# A nanobody on the helices of a DUF309 protein

The starting design is a nanobody (VHH) of 124 residues that sits against a helical surface of a bacterial DUF309 domain-containing protein. All structures and binding outcomes described here come from computation, not from experiment.

Target sequence: MTKNKTEEDYLLDGIDLFNSRKFYAAHDSWEYLWTEYPLKDSLFIQGLIQLSVAYFHITNLNLTGSKNLFNKSLPKLKKFPSSHRNINVEEIIILAEKSLNKVIDIDKVNQFDWSLVPQIKLKK

Starting nanobody: QVQLVESGGSLVQPGGSLRLSCAASGRTSSIYAMGWFRQAPGKEREFVAAIKWKSGSTNYADSAKGRFTLSRDNTKNTVYLQMNSLKPDDTAVYYCAANEFLFSDLIGGEGEYWGQGTQVTVSS

Predicted starting complex, target first:
Amino acid sequence: MTKNKTEEDYLLDGIDLFNSRKFYAAHDSWEYLWTEYPLKDSLFIQGLIQLSVAYFHITNLNLTGSKNLFNKSLPKLKKFPSSHRNINVEEIIILAEKSLNKVIDIDKVNQFDWSLVPQIKLKK
Amino acid sequence: QVQLVESGGSLVQPGGSLRLSCAASGRTSSIYAMGWFRQAPGKEREFVAAIKWKSGSTNYADSAKGRFTLSRDNTKNTVYLQMNSLKPDDTAVYYCAANEFLFSDLIGGEGEYWGQGTQVTVSS
């Protein structure tokens, strides 16, 4: 049998997937983390899930869905310190707000600026 | 679009059992999760149980654990809520809900699609 993934493995796999712009897969990894582990910071993980789905909606030609998910994600992430789980949460929030503002301003998904997507970096 | 139709609500005596069904139709291939909520008169709607469609992973409210079992039939796009050891406090309108992406949101009461509800009454 292959070894089962740990709580940290699901978090890190989701980060790698998110950073590779595989947003559906990232949310699926984090949904599993949220569901199967007794998290003290479940709200933070839910915020990451919603963030990934917000970007997925852009790739799926759904600007309205994207806007709705940014509006759900940002308040949850803002409840956490600027560094949480060794993640730079402040940088994520800044770029997610810029992403939301862009989604609001455009009519078509091909107008979105993909440089606005955060890279989730872990502090060593 | 996804449409949800609940059935099976009835009047039962305390200690009795009842099975609710929720059939999904429309664009059912997009469903990620389905679940049950309930609303008693004068109370807020509350989470009862939810299931991830693909994996079959379930989550239960504390009030449901040990008495209620959620299951699915993939061939009929239907979820079932088996309710045993029913109490007067279980009296409510039971609603089915479904989400295309967000299991954690569904558990938190943020359903994307809702049925019309089925009445369960537990009384002597």

Residues are numbered sequentially along each chain, without an antibody numbering scheme. The binder's CDR3 loop makes most of the contacts. Its Phe101 rests on target Tyr24, Val53, Phe56 and His57, with a backbone hydrogen bond to His27, while Leu102 meets target Val53 and Leu69. Binder Phe103 and Ser104 hydrogen-bond to target Glu31, and Ser104 and Ile107 lie against target Trp34. Binder Asp105 bonds to target Gln46 and Gln50 and, like Glu110, forms a salt bridge with target Lys72. From CDR1, binder Tyr32 hydrogen-bonds to target Asp28.

Each step mutates the parent, meaning the best design so far, and is compared with it.

## Around target Asp28 and Glu31

The first step, K52R in CDR2, comes out ahead in the prediction. Binder Lys52 only grazes target Glu31, Tyr32 and Thr35. Arginine lies against Glu31 and Tyr32, forms a salt bridge with Asp28 and hydrogen-bonds to that residue's backbone. Its broad guanidinium group offers more hydrogen-bond donors than lysine's amine, which probably suits this acidic patch. Arg52 joins the parent.

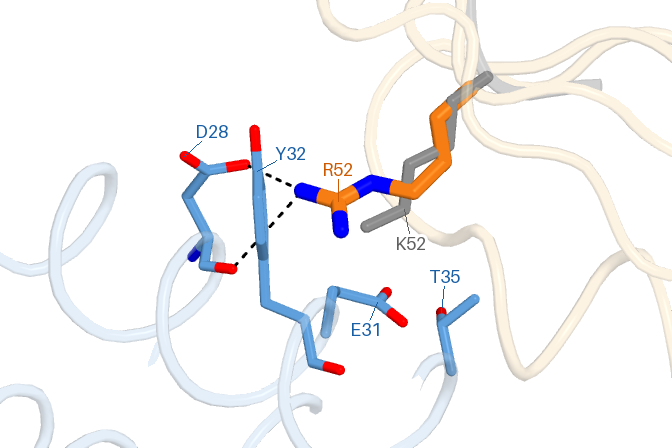
K52R beside target Asp28, Glu31, Tyr32 and Thr35, with the old side chain gray, the new one orange and target residues blue. Only one of the repeated predictions is pictured each time, with dashes for its possible hydrogen bonds; the text counts only contacts that most of the models share.

With S104N in CDR3, predicted binding is weaker. Asparagine keeps serine's hydrogen bonds to target Glu31 and its contacts with Trp34 and Gln46, and even adds a hydrogen bond to Gln46. The contacts do not explain the loss, though the larger amide may fit less comfortably. Ser104 stays.

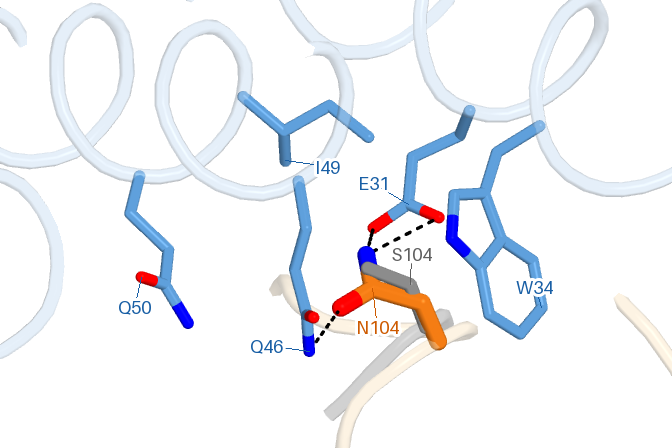
S104N among target Glu31, Trp34, Gln46, Ile49 and Gln50.

## The Tyr24 patch and its neighbors

F101L is predicted to bind better. Leucine gives up the ring's contact with target His57 but retains Tyr24, Val53, Phe56 and the backbone bond to His27. A smaller aliphatic group may settle more easily on this largely hydrophobic patch. The mutation is carried forward.

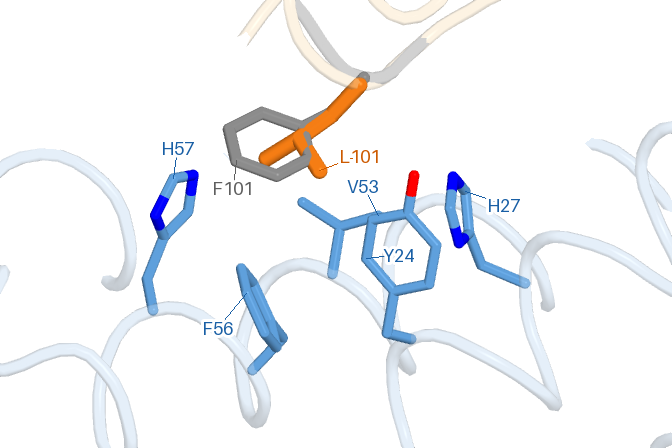
F101L with target Tyr24, His27, Val53, Phe56 and His57.

Predicted affinity falls sharply with Y32K/K54S, in CDR1 and CDR2. In the parent, binder Tyr32 lies across target Tyr24, His27, Asp28 and Glu31 and hydrogen-bonds to Asp28, whereas Lys54 has no lasting contact. The variant cannot be placed reliably on the target. Losing the aromatic ring is the likelier cause, but the two mutations are not tested apart. Both are dropped.

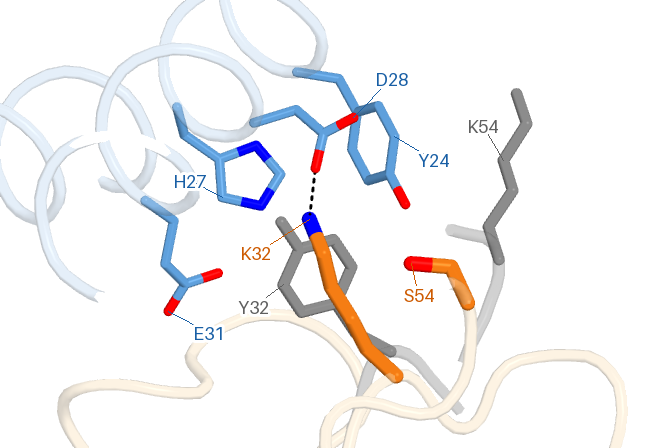
Y32K/K54S, shown with target Tyr24, His27, Asp28 and Glu31.

The pair L101I/F103I comes out ahead in the prediction. Ile101 keeps leucine's contacts and adds side-chain contact with target His27. Ile103, like the phenylalanine before it, touches target Glu31 and Thr35 and bonds to Glu31 through its backbone. Elsewhere, binder Asn59 gains a hydrogen bond to the backbone of target Thr35, while Leu102 eases away from target Val53 and Leu69. Branching near the backbone may help shape the loop, but neither isoleucine can be credited alone. Both enter the parent.

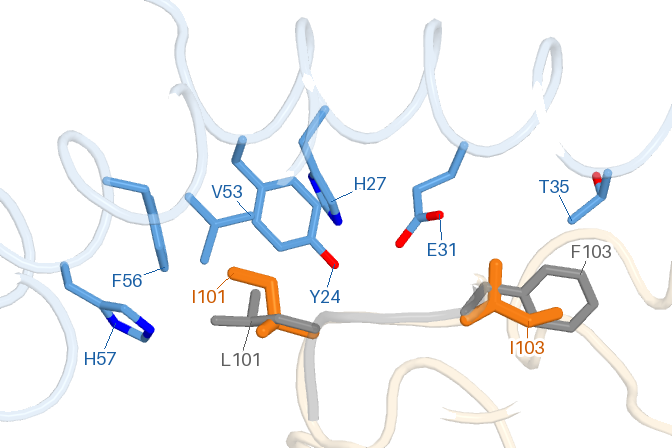
L101I/F103I with target Tyr24, His27, Glu31, Thr35, Val53, Phe56 and His57.

## Beside target Trp34

I107T is predicted to bind far worse. Binder Ile107 rests on the indole ring of target Trp34, and with threonine there no dependable arrangement of the complex emerges. Threonine is also branched, but it is shorter and carries a hydroxyl, so the ring probably needs a larger nonpolar partner. Ile107 is retained.

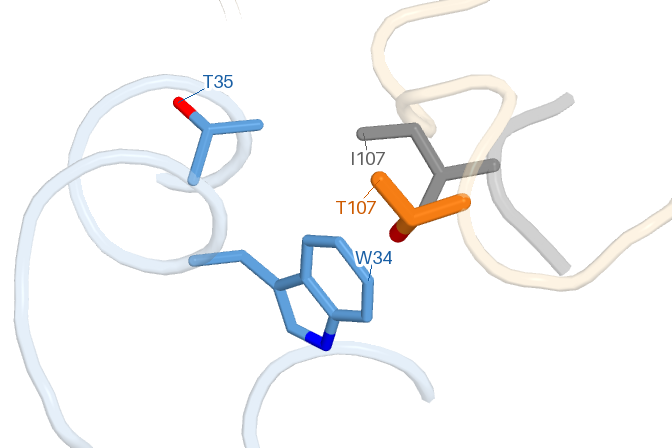
I107T near target Trp34 and Thr35, with the variant superimposed on the parent's pose.

At the next position, G108N makes predicted binding stronger. Glycine has no persistent contact, whereas asparagine leans on target Trp34 and hydrogen-bonds to Gln46, apparently using an unoccupied spot that suits a small amide.

CDR2 shifts as well. Binder Arg52 trades its bonds to target Asp28 for hydrogen bonds to Thr35 and the Glu31 backbone, and binder Ser55 gains one to target Tyr32. In CDR1, binder Tyr32 loses touch with target Glu31. The benefit may therefore be spread over the interface. Asn108 becomes part of the parent.

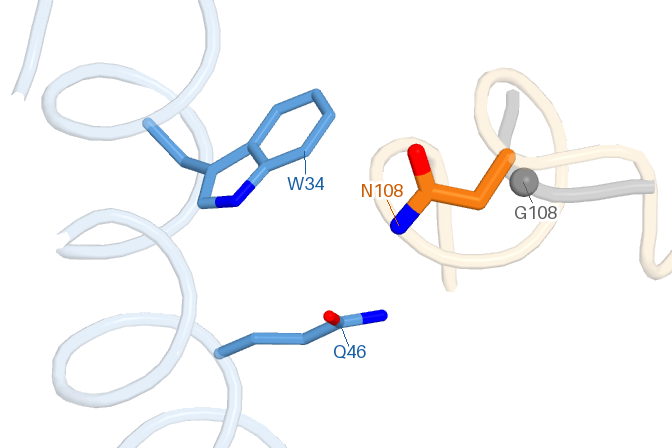
G108N beside target Trp34 and Gln46.

With S104L, predicted affinity falls steeply. Leucine touches more of the target, reaching Gln46, Ile49 and Gln50 as well as Trp34, but it cannot make serine's side-chain hydrogen bond to Glu31. Binder Asp105 also loses its bond to target Gln46, Asn108 leaves Trp34, and Asn59 loses its bond to Glu36. The added bulk seems to disturb its neighbors, and the parent is unchanged.

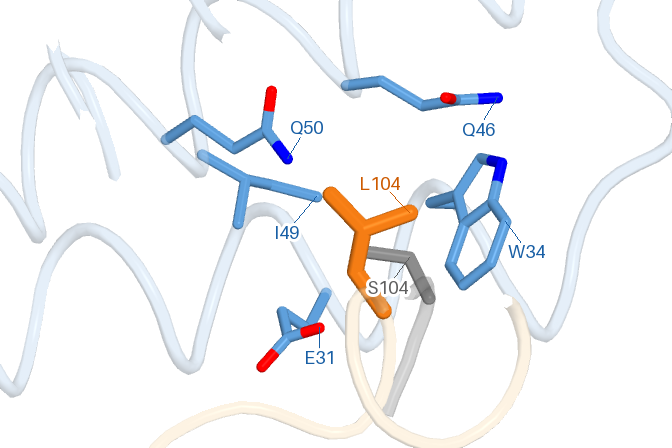
S104L among target Glu31, Trp34, Gln46, Ile49 and Gln50.

## Toward target Val53, and the link with CDR2

L102G comes out far behind in the prediction. In the parent, binder Leu102 only brushes target His27, Glu31, Ile49, Val53 and Leu69, and glycine keeps just a faint contact with Glu31. Binder Ile101 loses target Phe56, Asp105 its salt bridge to Lys72, and Asn59 its bond to Glu36. Even a loosely fitted side chain may fill space and steady a loop that glycine leaves too flexible. Leu102 stays.

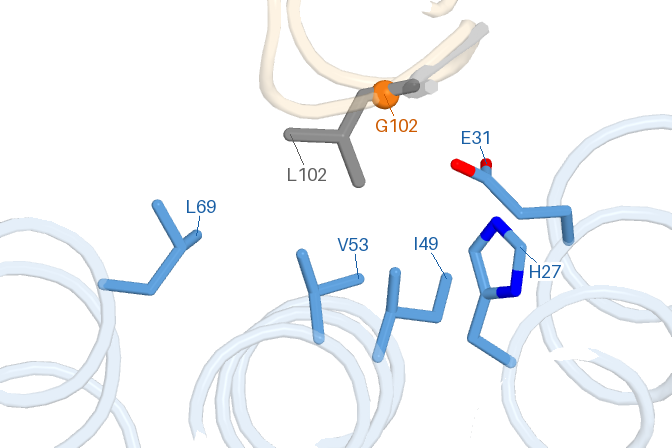
L102G with target His27, Glu31, Ile49, Val53 and Leu69.

R52K/I101F restores two starting residues, and predicted binding is much weaker. Lys52 holds none of arginine's contacts with target Glu31, Tyr32 and Thr35. Phe101 regains target His57 but lacks isoleucine's side-chain contacts with Tyr24 and His27. Binder Leu102 moves onto target Ile49 and Leu69, while Ser55 and Asn59 lose hydrogen bonds and Glu110 loses its salt bridge. The result agrees with the earlier steps at both positions, although the blame cannot be divided. Neither reversion is kept.

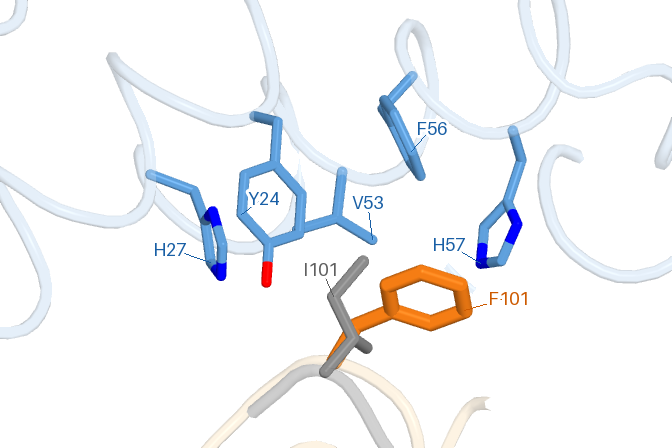
I101F with target Tyr24, His27, Val53, Phe56 and His57.

## Between target Glu31 and Trp34

S104R is predicted to bind much worse, and the model finds no convincing placement for it. Arginine might seem a natural partner for target Glu31, but serine already bonds to that residue while tucked against Trp34. There is probably no room for so long a side chain, so serine remains.

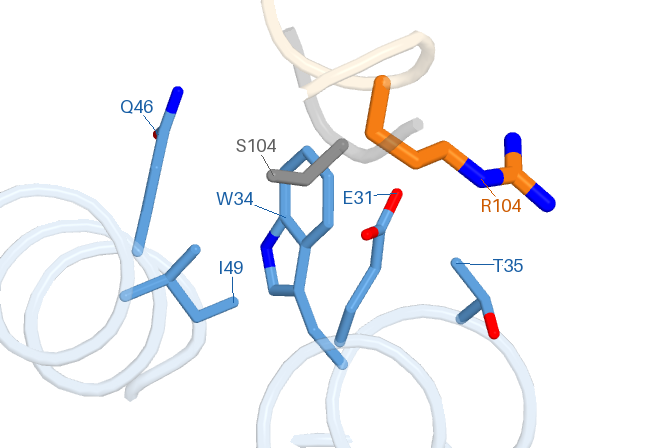
S104R with target Glu31, Trp34, Thr35, Ile49 and Gln46.

Predicted affinity also drops a long way with S104F, which yields no reliable complex. A phenyl ring could in principle stack on target Trp34, but it removes the hydroxyl that bonds to Glu31 and probably crowds the site. It is set aside.

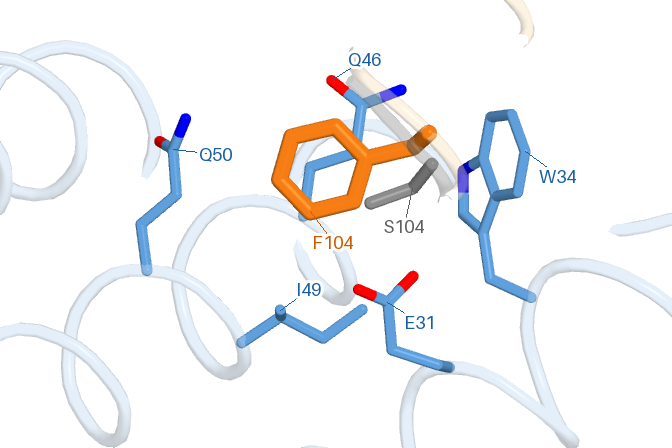
S104F among target Glu31, Trp34, Gln46, Ile49 and Gln50.

S104Y likewise comes out far behind in the prediction, with its position on the target unresolved. Tyrosine has a hydroxyl, but at the far end of a ring, where it is unlikely to stand in for serine's at target Glu31. The parent again keeps Ser104.

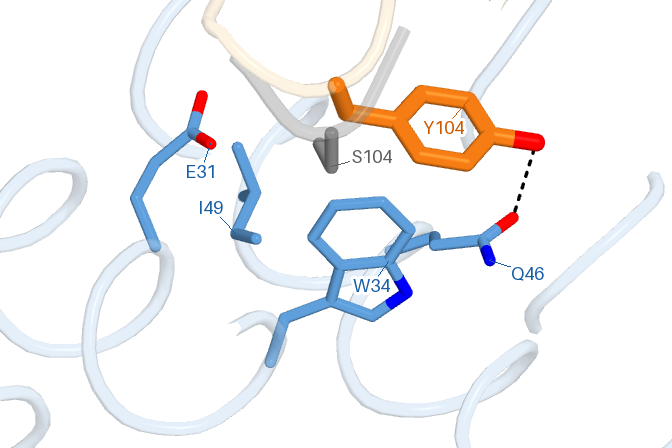
S104Y with target Glu31, Trp34, Gln46 and Ile49.

## Along the helix from Glu31 to Thr35

With S55G in CDR2, predicted binding is weaker. Binder Ser55 hydrogen-bonds to target Tyr32, and glycine makes no sustained contact. Binder Asn59 also loses its bond to target Glu36. New contacts from binder Tyr32 to target Glu31 and from Ile103 to Thr35 evidently do not compensate. The hydroxyl seems to help secure this edge, and it is retained.

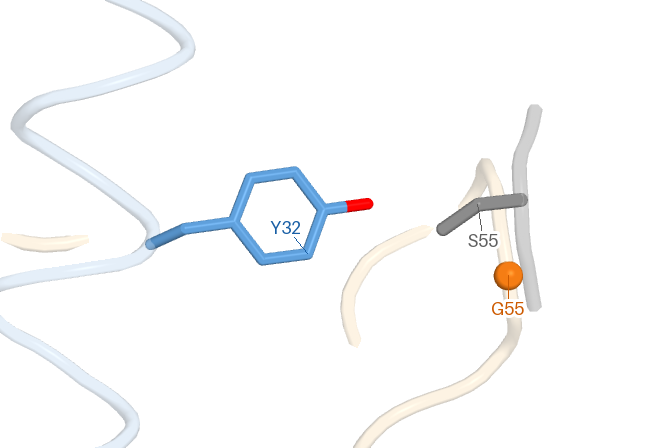
S55G beside target Tyr32.

I103R lowers predicted affinity greatly. Binder Ile103 lies against target Glu31 and bonds to it through the backbone, whereas the arginine variant has no trustworthy bound structure. Phenylalanine and isoleucine are both accommodated here, which suggests that the position prefers a nonpolar side chain despite the nearby acid. Ile103 stays.

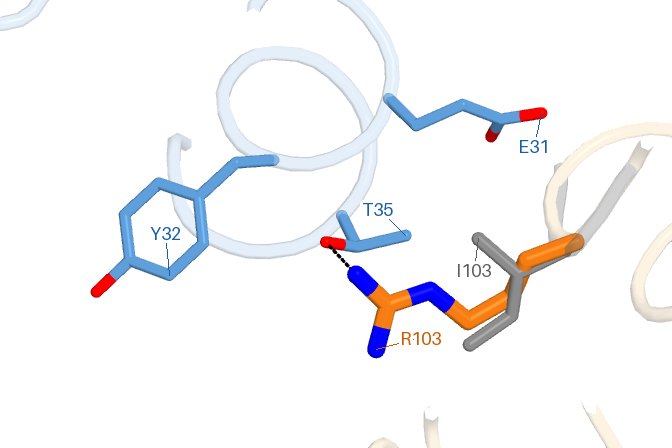
I103R with target Glu31, Tyr32 and Thr35.

S104G is predicted to bind far worse. Glycine preserves the backbone bond to target Glu31 but loses the side-chain bond and the contact with Trp34. Binder Arg52 swaps its bond to target Thr35 for a salt bridge with Asp28, and Ser55 lets go of target Tyr32. Smallness alone is thus not enough: serine appears to combine a close fit with a well-placed hydroxyl, and it is kept.

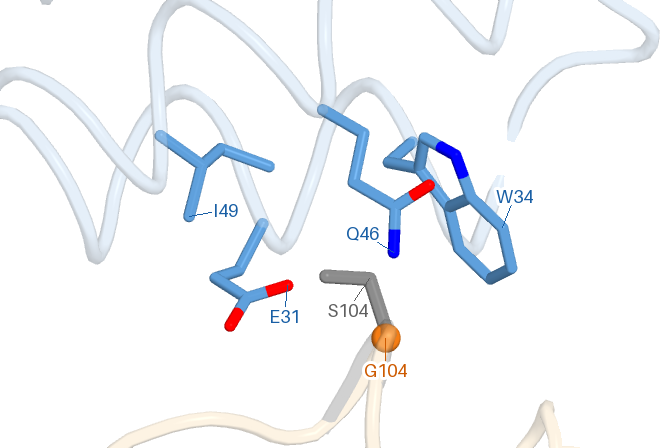
S104G with target Glu31, Trp34, Gln46 and Ile49.

## The Leu69 side and the Glu36 side

L102F leaves predicted binding about the same. Where leucine makes glancing contacts, phenylalanine presses on target Ile49, Gln50, Val53 and Leu69. Meanwhile binder Tyr32 loses target Tyr24, Ile101 loses Phe56, and Asp105 loses its bond to Gln50. Gains and losses may cancel, and the parent keeps leucine.

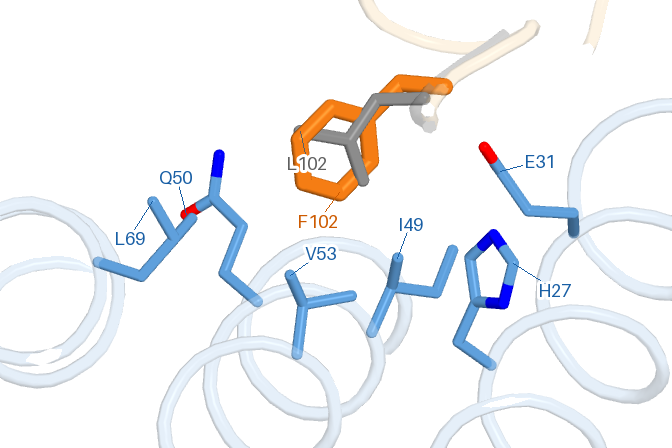
L102F with target His27, Glu31, Ile49, Gln50, Val53 and Leu69.

N59H in CDR2 comes out behind in the prediction. Binder Asn59 hydrogen-bonds to target Glu36 and to the backbone of Thr35. Histidine still touches Thr35 but makes neither bond, presumably because its ring cannot match the amide's geometry. Asn59 is retained.

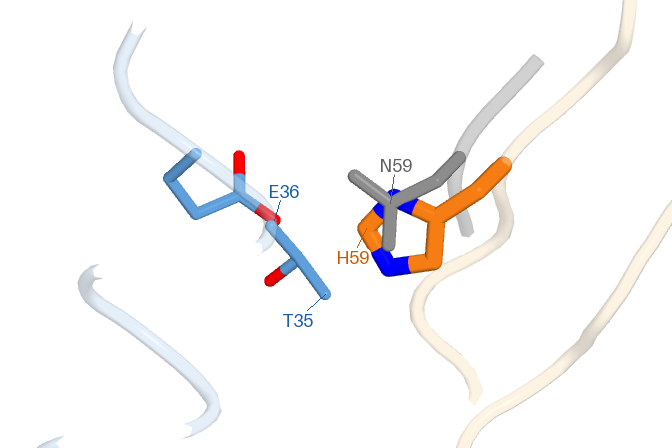
N59H beside target Thr35 and Glu36.

## The whole interface

The best design carries K52R/F101I/F103I/G108N. It is predicted to bind far better than the starting nanobody, and its interface is modelled with confidence.

Final nanobody: QVQLVESGGSLVQPGGSLRLSCAASGRTSSIYAMGWFRQAPGKEREFVAAIRWKSGSTNYADSAKGRFTLSRDNTKNTVYLQMNSLKPDDTAVYYCAANEILISDLINGEGEYWGQGTQVTVSS

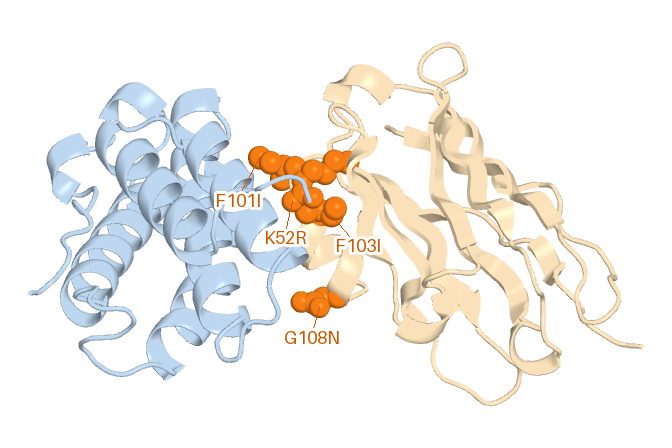
The final complex, with the target pale blue, the binder pale orange and side chains that differ from the start as orange spheres.

The predictions favor a CDR3 that bonds to target His27 and Glu31 through its backbone and fits compact side chains around them. Binder position 101 does best with an aliphatic residue on the Tyr24, Val53 and Phe56 patch. Position 102 accepts leucine or phenylalanine, and 103 is best kept nonpolar. Position 104 is the most thoroughly probed, and serine outperforms every replacement tried.

Around target Trp34, the favored partners are a hydrophobic Ile107 and an Asn108 that also reaches Gln46. In CDR2, the predictions prefer Arg52, Ser55 and Asn59, which hydrogen-bond along the target helix from Glu31 to Glu36. Binder Tyr32 at target Asp28, and Asp105 and Glu110 at target Lys72, persist from the start, though none is tested alone.

The predictions argue against added bulk at 104, arginine at 103, threonine at 107, histidine at 59, and glycine at 55, 102 or 104. On this surface, an extra contact is not expected to help if it dislodges neighboring ones.